# Antibody mutations at the surface of a Dehalococcoidales AIG2-like protein

The surface this antibody Fv covers combines a charged stretch of strands and loops, rich in lysine and arginine, with a more hydrophobic patch along the C-terminal helix and tail. It belongs to a gamma-glutamylcyclotransferase AIG2-like domain-containing protein from Dehalococcoidales, and the sequence may represent just one domain.

Target: MLYFAYGQTLSRKQMKEICPDAAPKQSAALANYKLVFLGYSRKWHGALASIKPSRGDRAKGGLYEISESGLRKLDAHEEFPANSERIKVNVHDDDGNMLEAFTHTRRRSDDEGKPSAEYLAVIQQAYHEWGLI

Starting design: VH: QVQLVQSGAEVKKPGASVKVSCKAFGYNFKFSYIHWVRQAPGQGLEWVGWIDTFDGFTNYAQKFQGRVTMTRDTSISTAYMELSRLRSDDTAVYYCARRGLLLPGLDIWGQGTMVTVSS VL: DIQMTQSPSSVSASVGDRVTIACRASESISNELNWYQQRPGKAPQLLIYAADSLQSGVPSRFSGSGSGTDFTLTINSLQPEDFATYYCQQSYDSPLTFGGGTKLEIK

Backbone model:
């Protein structure tokens, strides 16, 4: 099954620690969503990446091939179901192919906040690794 | 240095079309959104739309739907905006501007392209 | 569409003054408000993103505050180079919309 990563799990190093059998595939974009930062993480000292519906926006990320066991590890990492939701989304690759994938979002009721510089740096480096920058 | 360089000024008659180019330097062009924003003489800023340079997906302001076409050529790191059926109230400076993937805000702007529509 | 209202439309101030510019959204836009400076004859430049985050290279005399519908740009110790028009812009929803601008004139 496919997993769409756009935050910490986009980092191949971070994903390997969370879900060692996740296999990176290709970059992808999710239409009509946007990247936002919600809640607070004591580990990162700031808000965490999430996505929300936003007409006309795009959220960029990467696809991993994962197993059912991998999805359960990602559920634990994302604190599903207590603090996150797992959803199915349709993403597009740069050839325009539509692919169905799982992803996680923070609960919509979480307050907006600012991500820490350290957390942003991890995501920015992950974008580089995926050829997104 | 990161920059956007636009094509030169255009003078057009009503009913014509104009195509403005926006060439990116100093960053990977596929990893941004290119917005187009116009400014009529003595007026404020008006959003025209954007293109996702990753796959060419576009979003246009309703006012321009059916008259504007935004494209890109990733091989030369260039975005384009074409506006058709020009009228005198399309006279403006047209800017391209980049939005990065992580943070909001249009962080890099082209120098602007004056488009004059006159009879 | 989300309408952005700036006030005042113009302001005259002296070098060294503190200037405050207001921006109001017609509905809540969370923290998704950006500020731009446009000097005469130049392209706009990003000053502040996400209501209160200073863009790299922008002097610390600029600051932003607010959330929801009411936002403020503040310039402490006004300098001659701050003569410009300032625009707020929401990035919460499409279409993106700008305030009408505030022209800052140095006495």
């Amino acid at each position: 099954m496919l997993y769409f990563a756009y935050g910490q799990t986009l980092s191949r190093k971070q994903m390997k620690e969370i879900c060692p059998d996740a296999a990176p595939k290709q970059s992808a974009a999710l239409a009509n969503y946007k990247l936002v930062f919600l809640g607070y993480s004591r580990k990162w000292h700031g808000a965490l990446a999430s996505i929300k519906p936003s007409r006309g926006d795009r959220a960029k990320g990467g696809l991993y091939e994962i197993s059912e066991s991998g999805l359960r590890k990602l559920d634990a990492h994302e604190e599903f179901p207590a603090n996150s939701e797992r959803i199915k989304v349709n993403v597009h690759d740069d050839d325009g192919n539509m692919l169905e994938a799982f992803t996680h979002t923070r609960r919509r009721s979480d307050d907006e906040g600012k991500p820490s510089a350290e957390y942003l740096a991890v995501i920015q480096q992950a974008y580089h690794e995926w050829g997104l920058i | 240095q990161v920059q956007l360089v636009q094509s030169g000024a255009e003078v057009k008659k009503p009913g014509a079309s104009v195509k403005v180019s926006c060439k990116a330097f100093g960053y990977n062009f596929k990893f941004s959104y290119i917005h187009w924003v116009r400014q009529a003489p003595g007026q404020g800023l008006e959003w025209v739309g954007w293109i996702d340079t990753f796959d060419g997906f576009t979003n246009y302001a309703q006012k321009f739907q059916g008259r504007v076409t935004m494209t890109r050529d990733t091989s030369i790191s260039t975005a384009y905006m074409e506006l058709s059926r020009l009228r005198s109230d399309d006279t403006a400076v047209y800017y391209c501007a980049r939005r990065g993937l992580l943070l909001p805000g249009l962080d890099i702007w082209g120098q602007g392209t004056m488009v004059t529509v006159s009879s | 569409d989300i309408q952005m209202t700036q006030s005042p439309s113009s302001v005259s101030a002296s070098v060294g003054d503190r200037v405050t510019i207001a921006c109001r959204a017609s509905e809540s836009i969370s923290n998704e408000l950006n500020w731009y400076q446009q000097r005469p004859g130049k392209a706009p430049q990003l000053l502040i993103y996400a209501a209160d985050s200073l863009q790299s290279g922008v002097p610390s005399r600029f600051s932003g505050s607010g959330s929801g519908t009411d936002f403020t740009l503040t310039i402490n110790s006004l300098q001659p180079e701050d003569f410009a028009t300032y625009y707020c812009q929401q990035s919460y929803d499409s279409p993106l919309t700008f305030g009408g601008g505030t022209k800052l004139e140095i006495k």

All structures and binding effects here are computed, not measured, with each verdict resting on a prediction model's assessment of the interface. Numbering runs sequentially along each chain and follows no antibody scheme.

In the starting model, heavy-chain CDR-H2 meets target Gly56 through Lys60 with acidic and aromatic side chains, while the leucines of CDR-H3 lie against the helix. The light chain reaches target Lys34, Lys52, Glu112 and Lys114. Each variant is built on the running best and compared with it.

## Light-chain Asp93Asn

Asp93Asn, in CDR-L3, is expected to help and is carried forward. The aspartate has no steady partner, and the asparagine only grazes target Ser54. Light-chain Tyr92 gains contact with target Lys52, while heavy-chain Phe31 leaves target Leu132 and heavy-chain Phe54 leaves target Ala29 and Asp93. Removing the charge may let the loop settle differently, but the contacts offer no clear explanation.

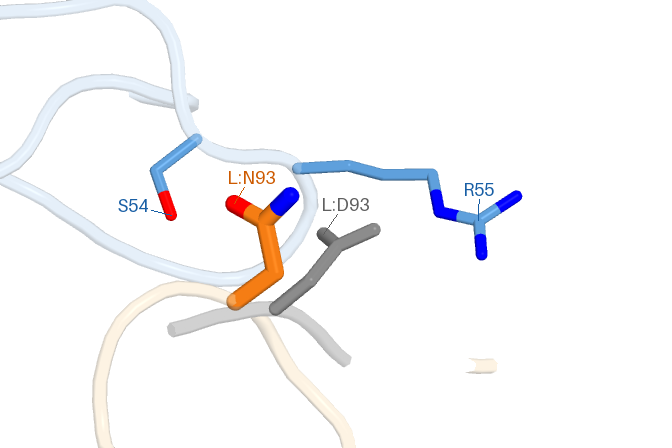
Light-chain Asp93Asn is shown with the old side chain in gray, the new one in orange, and target Ser54 and Arg55 in blue. Dashes in these pictures mark polar contacts in a single prediction; the text counts only contacts that most of the models share.

## Heavy-chain Phe57Lys and light-chain Glu32Gly

Predicted affinity falls when Phe57Lys in CDR-H2 is paired with Glu32Gly in CDR-L1, and neither is kept. In the running best, the phenylalanine rests against target Arg58, and the glutamate forms salt bridges with target Lys34 and Lys52. The variant cannot be placed reliably, so its contacts are unknown. Both mutations make the binder more positive opposite basic residues, a plausible cost that this pair cannot assign to either one.

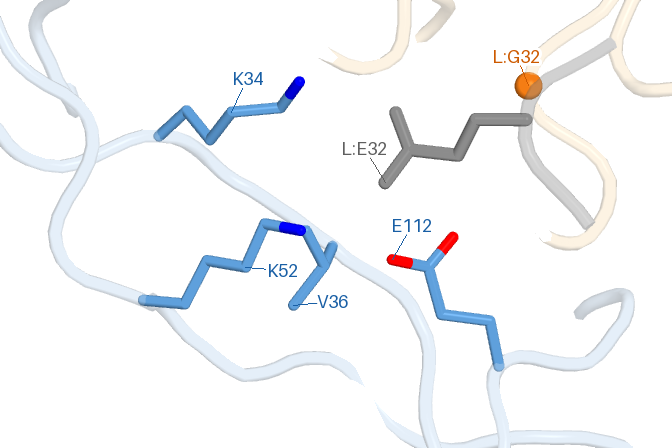
Light-chain Glu32Gly is shown with target Lys34, Val36, Lys52 and Glu112.

## Heavy-chain Phe57Lys

With Phe57Lys alone, computed binding also goes down, so the phenylalanine stays. Again no dependable pose emerges. A ring that can lie along target Arg58 gives way to a flexible side chain with the same charge as that arginine, which probably replaces useful packing with repulsion.

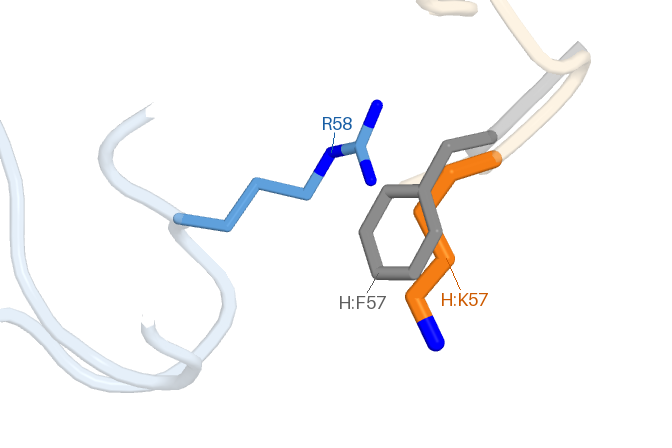
Heavy-chain Phe57Lys is laid onto the earlier pose beside target Arg58.

## Heavy-chain Phe54Arg

Phe54Arg, in CDR-H2, raises predicted affinity and joins the running best. The phenylalanine sits against target Gly131, Leu132 and Ile133. Arginine keeps the Leu132 contact, forms a salt bridge with target Asp94 and donates a hydrogen bond to the Gly131 backbone. A positive charge seems to suit this spot because it finds an acidic partner, while the long side chain still supplies some packing.

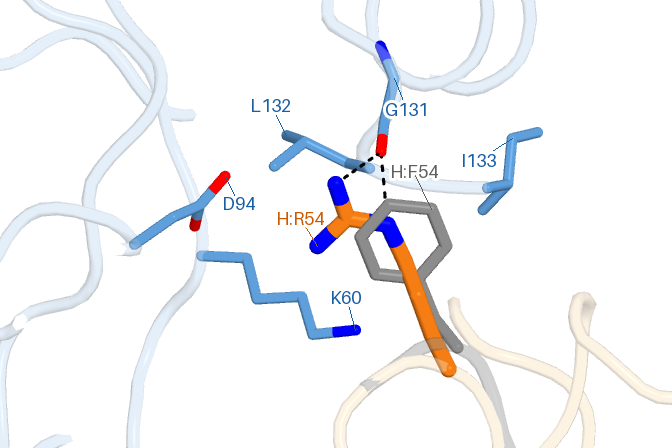
Heavy-chain Phe54Arg appears with target Lys60, Asp94, Gly131, Leu132 and Ile133.

## Light-chain Ser53Ile

Ser53Ile, in CDR-L2, is expected to hurt and is dropped. Serine makes a hydrogen bond with target Lys114, whereas isoleucine can only lean against it. Light-chain Tyr92 also loses its backbone hydrogen bond and packing with target Lys52. The nonpolar contact apparently does not repay these losses.

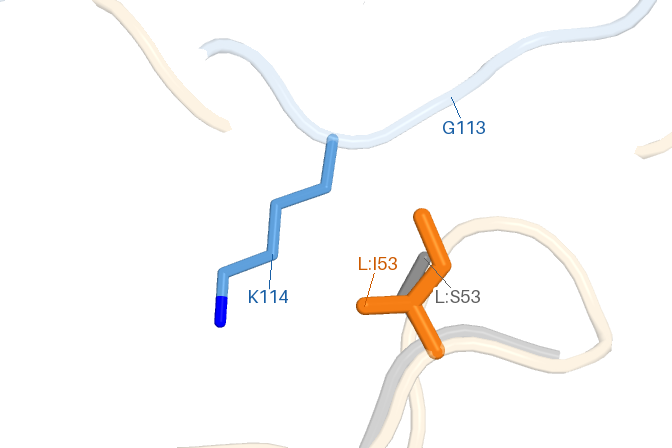
Light-chain Ser53Ile is shown near target Gly113 and Lys114, with the old binder laid onto the new pose.

## Light-chain Ser94Arg

Computed binding goes down with Ser94Arg in CDR-L3, and serine is retained. The serine only brushes target Arg55 and Asp57. Arginine lies along Arg55 and hydrogen-bonds to its backbone, bringing like charges together, and light-chain Tyr92 loses its backbone hydrogen bond to target Lys52. Those costs may outweigh both the new bond and some added heavy-chain packing.

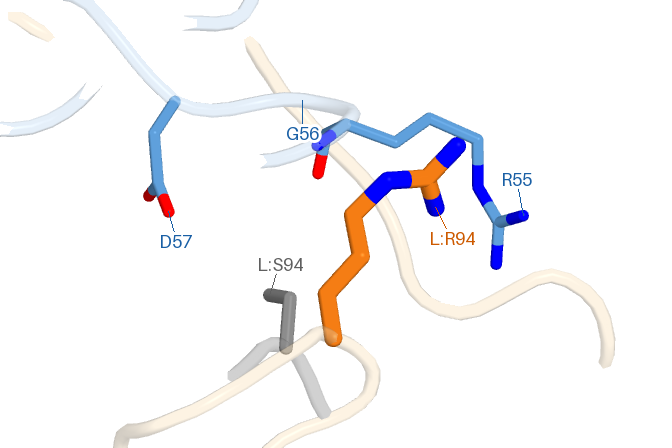
Light-chain Ser94Arg appears with target Arg55, Gly56 and Asp57.

## Heavy-chain Phe57Ile and Leu102Glu

Predicted affinity falls sharply with Phe57Ile in CDR-H2 and Leu102Glu in CDR-H3, so both are discarded. The model finds no trustworthy arrangement for this complex. In the running best, the leucine nestles among target Leu120, Ile123, Gln124 and Tyr127, where burying a carboxylate would probably be costly. The variant also removes the ring beside target Arg58, so the blame cannot be apportioned.

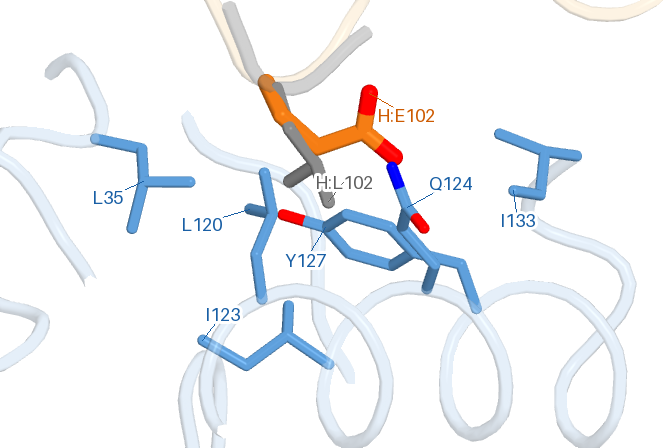
Heavy-chain Leu102Glu is shown with target Leu35, Leu120, Ile123, Gln124, Tyr127 and Ile133.

## Heavy-chain Leu102Lys

On its own, Leu102Lys is expected to hurt greatly, and the running best stands. The pose is again uncertain, but this time a single mutation is responsible. Lysine would have to shed water from its charged tip to take the leucine's place on the target helix. Together with the glutamate variant, this suggests that the patch needs a nonpolar partner.

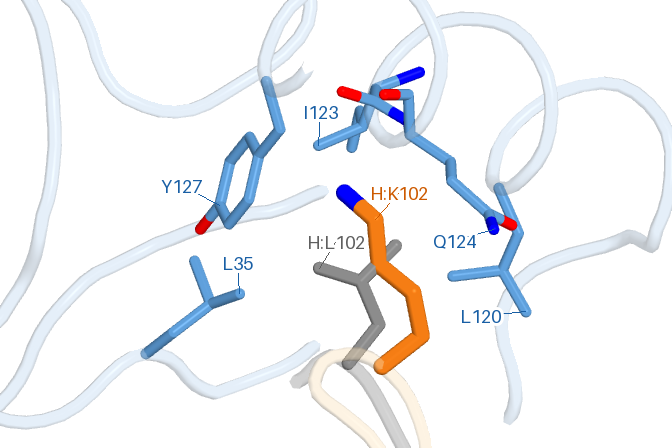
Heavy-chain Leu102Lys is laid onto the earlier pose among target Leu35, Leu120, Ile123, Gln124 and Tyr127.

## Heavy-chain Asp55Tyr

Asp55Tyr, in CDR-H2, lowers predicted affinity and is not kept. The aspartate forms a salt bridge with target Arg58. Tyrosine instead touches target Ala29 and Asp94 and hydrogen-bonds to the latter. Heavy-chain Phe31 and Tyr33 gain contacts, while heavy-chain Arg54 loses target Leu132. The charge pair with Arg58 appears to be worth more than what replaces it.

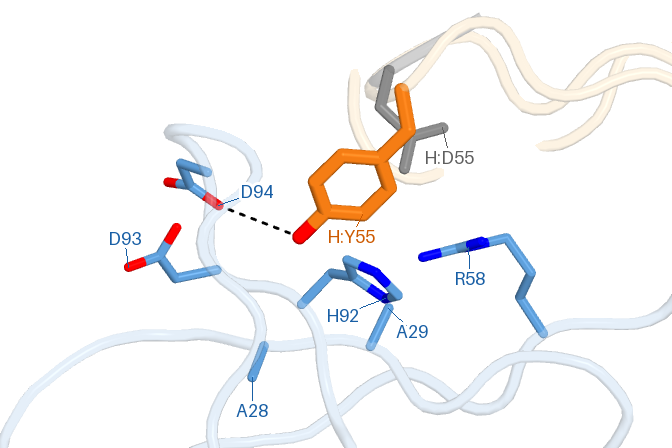
Heavy-chain Asp55Tyr is shown near target Ala29, Arg58 and Asp94, with the old binder laid onto the new pose.

## Light-chain Glu32Lys

Computed binding goes down steeply with Glu32Lys, which is rejected. In the running best, the glutamate pairs with target Lys34 but also sits close to target Glu112, so reversing its charge could look attractive. The lysine variant has no reliable pose to inspect. The likely reading is that target Lys34 and nearby Lys52 matter more here than the neighboring acid does.

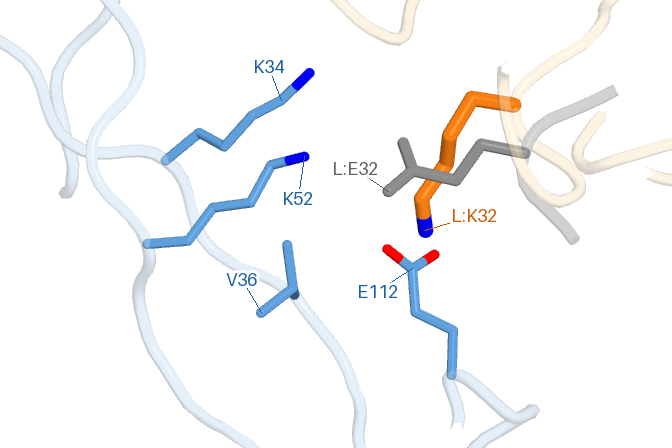
Light-chain Glu32Lys appears with target Lys34, Val36, Lys52 and Glu112.

## Heavy-chain Lys30Ile

Predicted affinity rises with Lys30Ile in CDR-H1, making this the running best. The lysine pairs with target Asp94 in the starting design but has no steady contact by this stage. Isoleucine lightly touches target Ile133, and heavy-chain Arg54 gains contact with that residue too. Trading an idle charge for a nonpolar group beside the target's tail may be the benefit, though the direct contact is slim evidence.

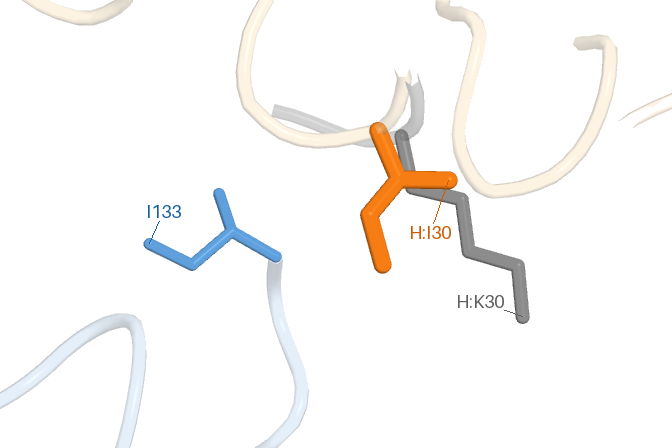
Heavy-chain Lys30Ile is shown beside target Ile133.

## Heavy-chain Phe57Tyr and light-chain Glu32Asp

Together, Phe57Tyr and Glu32Asp are expected to hurt, and neither goes forward. Tyrosine rests on target Arg58 as phenylalanine does. The shorter acid keeps the salt bridge to target Lys34 and adds one to Lys52, remaining near target Glu112 without packing against it. Elsewhere, heavy-chain Arg99 gains a salt bridge to target Asp57, among other additions, but heavy-chain Asn59 loses its hydrogen bond there, and heavy-chain Arg54 and Leu101 leave target Ile133. These mixed changes do not explain the outcome or single out either mutation.

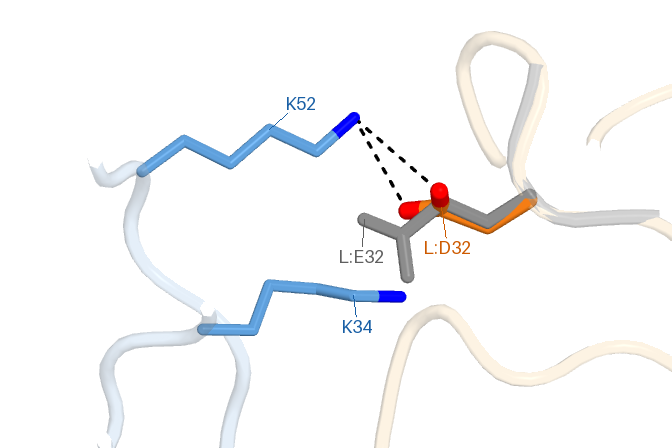
Light-chain Glu32Asp is shown near target Lys34 and Lys52, with the old binder laid onto the new pose.

## Heavy-chain Asn59Tyr

Asn59Tyr, in CDR-H2, sends computed binding down, so asparagine remains. Its small amide hydrogen-bonds to target Asp57 and the backbone of Gly56. Tyrosine still touches Gly56 but makes neither bond. Although other contacts appear, heavy-chain Leu102 loses target Leu120, and heavy-chain Arg54 loses target Leu132 and Ile133. The bulky ring may shift the wider interface.

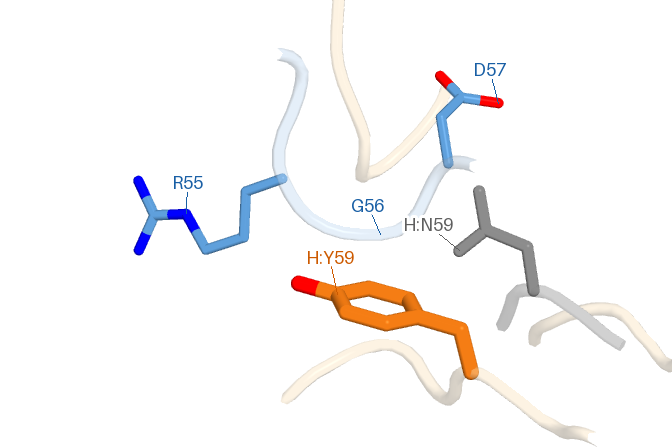
Heavy-chain Asn59Tyr appears with target Arg55, Gly56 and Asp57.

## Heavy-chain Phe57Trp and light-chain Ser53Asp

Predicted affinity falls for Phe57Trp with Ser53Asp, leaving the running best unchanged. Locally, both look reasonable: tryptophan keeps target Arg58 and reaches Ala31, while aspartate turns what is now a faint contact with target Lys114 into a salt bridge. Heavy-chain Phe31 and Trp50 also gain packing. However, heavy-chain Arg54 loses target Leu132 and Ile133, and heavy-chain Asn59 loses its bond to target Asp57. The cause is unclear, as is each mutation's share in it.

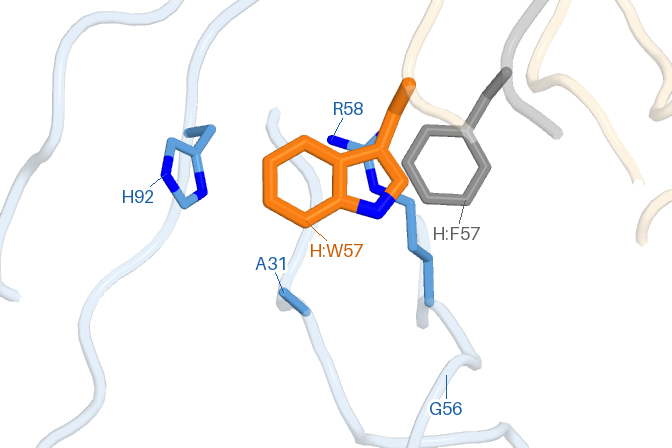
Heavy-chain Phe57Trp is shown with target Ala31, Gly56, Arg58 and His92.

## Heavy-chain Phe31Val and Leu101Val

Computed binding goes up with Phe31Val in CDR-H1 and Leu101Val in CDR-H3, and both are carried forward. Beforehand, both larger side chains contact target Ile133. Heavy-chain Val31 now touches target Leu132 as well as Ile133, while heavy-chain Val101 lies against target Lys60 and Tyr127. Heavy-chain Arg54 shifts its packing from the tail to target Asp94, and heavy-chain Asn59 loses its bond to target Asp57, so those losses need not spoil a variant. Smaller nonpolar groups may fit around the tail more comfortably, but the credit belongs to the pair.

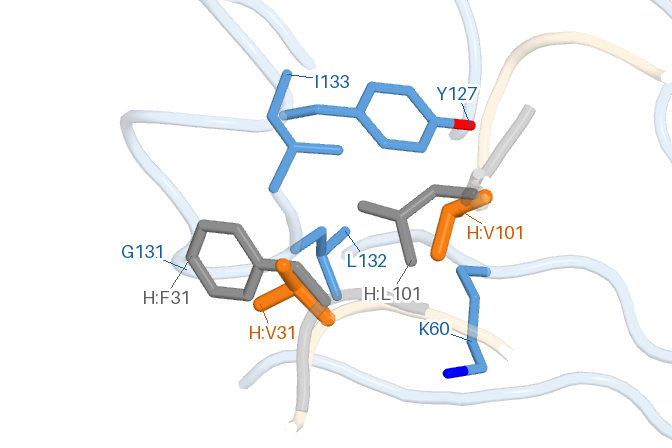
Heavy-chain Phe31Val and Leu101Val are shown near target Lys60, Tyr127, Leu132 and Ile133, with the old binder laid onto the new pose.

## Heavy-chain Tyr33Arg and light-chain Ser30Asn

The combination of Tyr33Arg in CDR-H1 and Ser30Asn in CDR-L1 is expected to hurt and is set aside. The tyrosine only skims target Arg58 and Lys60, whereas arginine forms a salt bridge with target Asp57 and a hydrogen bond to the Arg58 backbone. Asparagine keeps serine's contact with target Glu112 and adds a hydrogen bond. These gains do not account for the result, although another positive charge near target Arg58 and Lys60 could be a cost.

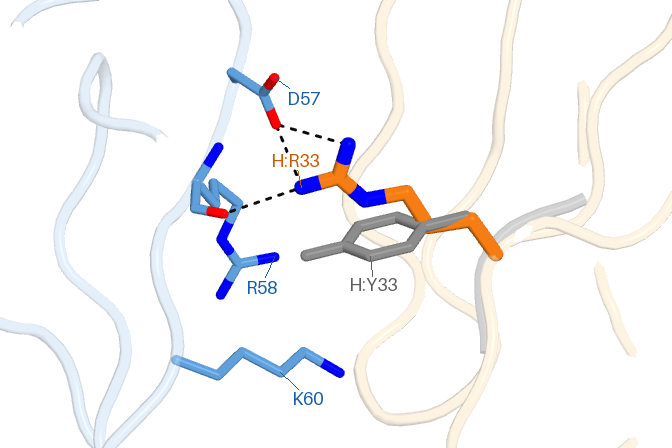
Heavy-chain Tyr33Arg appears with target Asp57, Arg58 and Lys60.

## The resulting design

The best design overall carries light-chain Asp93Asn and heavy-chain Lys30Ile, Phe31Val, Phe54Arg and Leu101Val. Its predicted binding is far better than that of the starting design, and its interface is modelled with confidence.

Final design: VH: QVQLVQSGAEVKKPGASVKVSCKAFGYNFIVSYIHWVRQAPGQGLEWVGWIDTRDGFTNYAQKFQGRVTMTRDTSISTAYMELSRLRSDDTAVYYCARRGVLLPGLDIWGQGTMVTVSS VL: DIQMTQSPSSVSASVGDRVTIACRASESISNELNWYQQRPGKAPQLLIYAADSLQSGVPSRFSGSGSGTDFTLTINSLQPEDFATYYCQQSYNSPLTFGGGTKLEIK

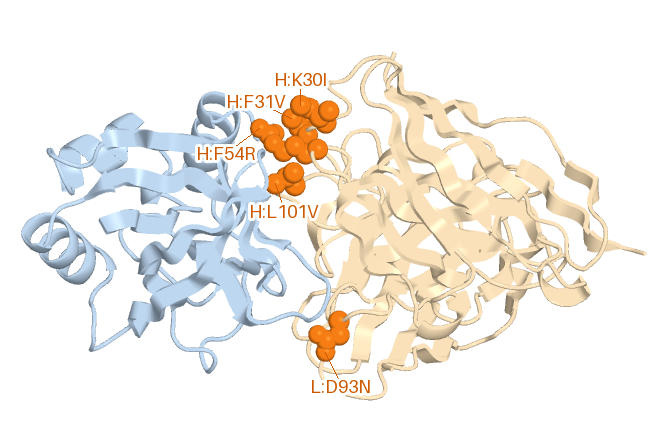
The whole complex shows the target in pale blue and the binder in pale orange, with side chains that differ from the start as orange spheres.

## What this target wants from a binder

The predictions favor nonpolar side chains against the target's helix and tail. Heavy-chain Leu102 covers target Leu120, Ile123, Gln124 and Tyr127, supported by heavy-chain Leu103. Valines at heavy-chain positions 31 and 101 are favored as a pair, as is isoleucine at heavy-chain position 30.

On the charged surface, they favor charges matched to local partners. Heavy-chain Asp52 pairs with target Arg58 and Lys60, and heavy-chain Asp55 with Arg58. Light-chain Glu32 meets target Lys34 and Lys52, and light-chain Asp52 meets target Lys114. Heavy-chain Arg54 and Arg99 answer target Asp94 and Asp57, respectively. Around these pairs, heavy-chain Trp50 and Phe57 lay aromatic rings against target Arg58, heavy-chain Asn59 bonds to the target Gly56 backbone, and the backbones of light-chain Ser91 and Tyr92 hold target Lys34. Small, neutral polar residues fare best among those tried at light-chain positions 53, 93 and 94.

The predictions argue most strongly against a charge at heavy-chain position 102 or a lysine at light-chain position 32. They also disfavor positive side chains beside target Arg55 or Arg58, and tyrosine in place of heavy-chain Asp55 or Asn59. No variant replacing heavy-chain Phe57 improves computed binding, though only lysine is tested alone. An added salt bridge or hydrogen bond is not enough to justify a mutation, since several variants gain one while their predicted affinity falls.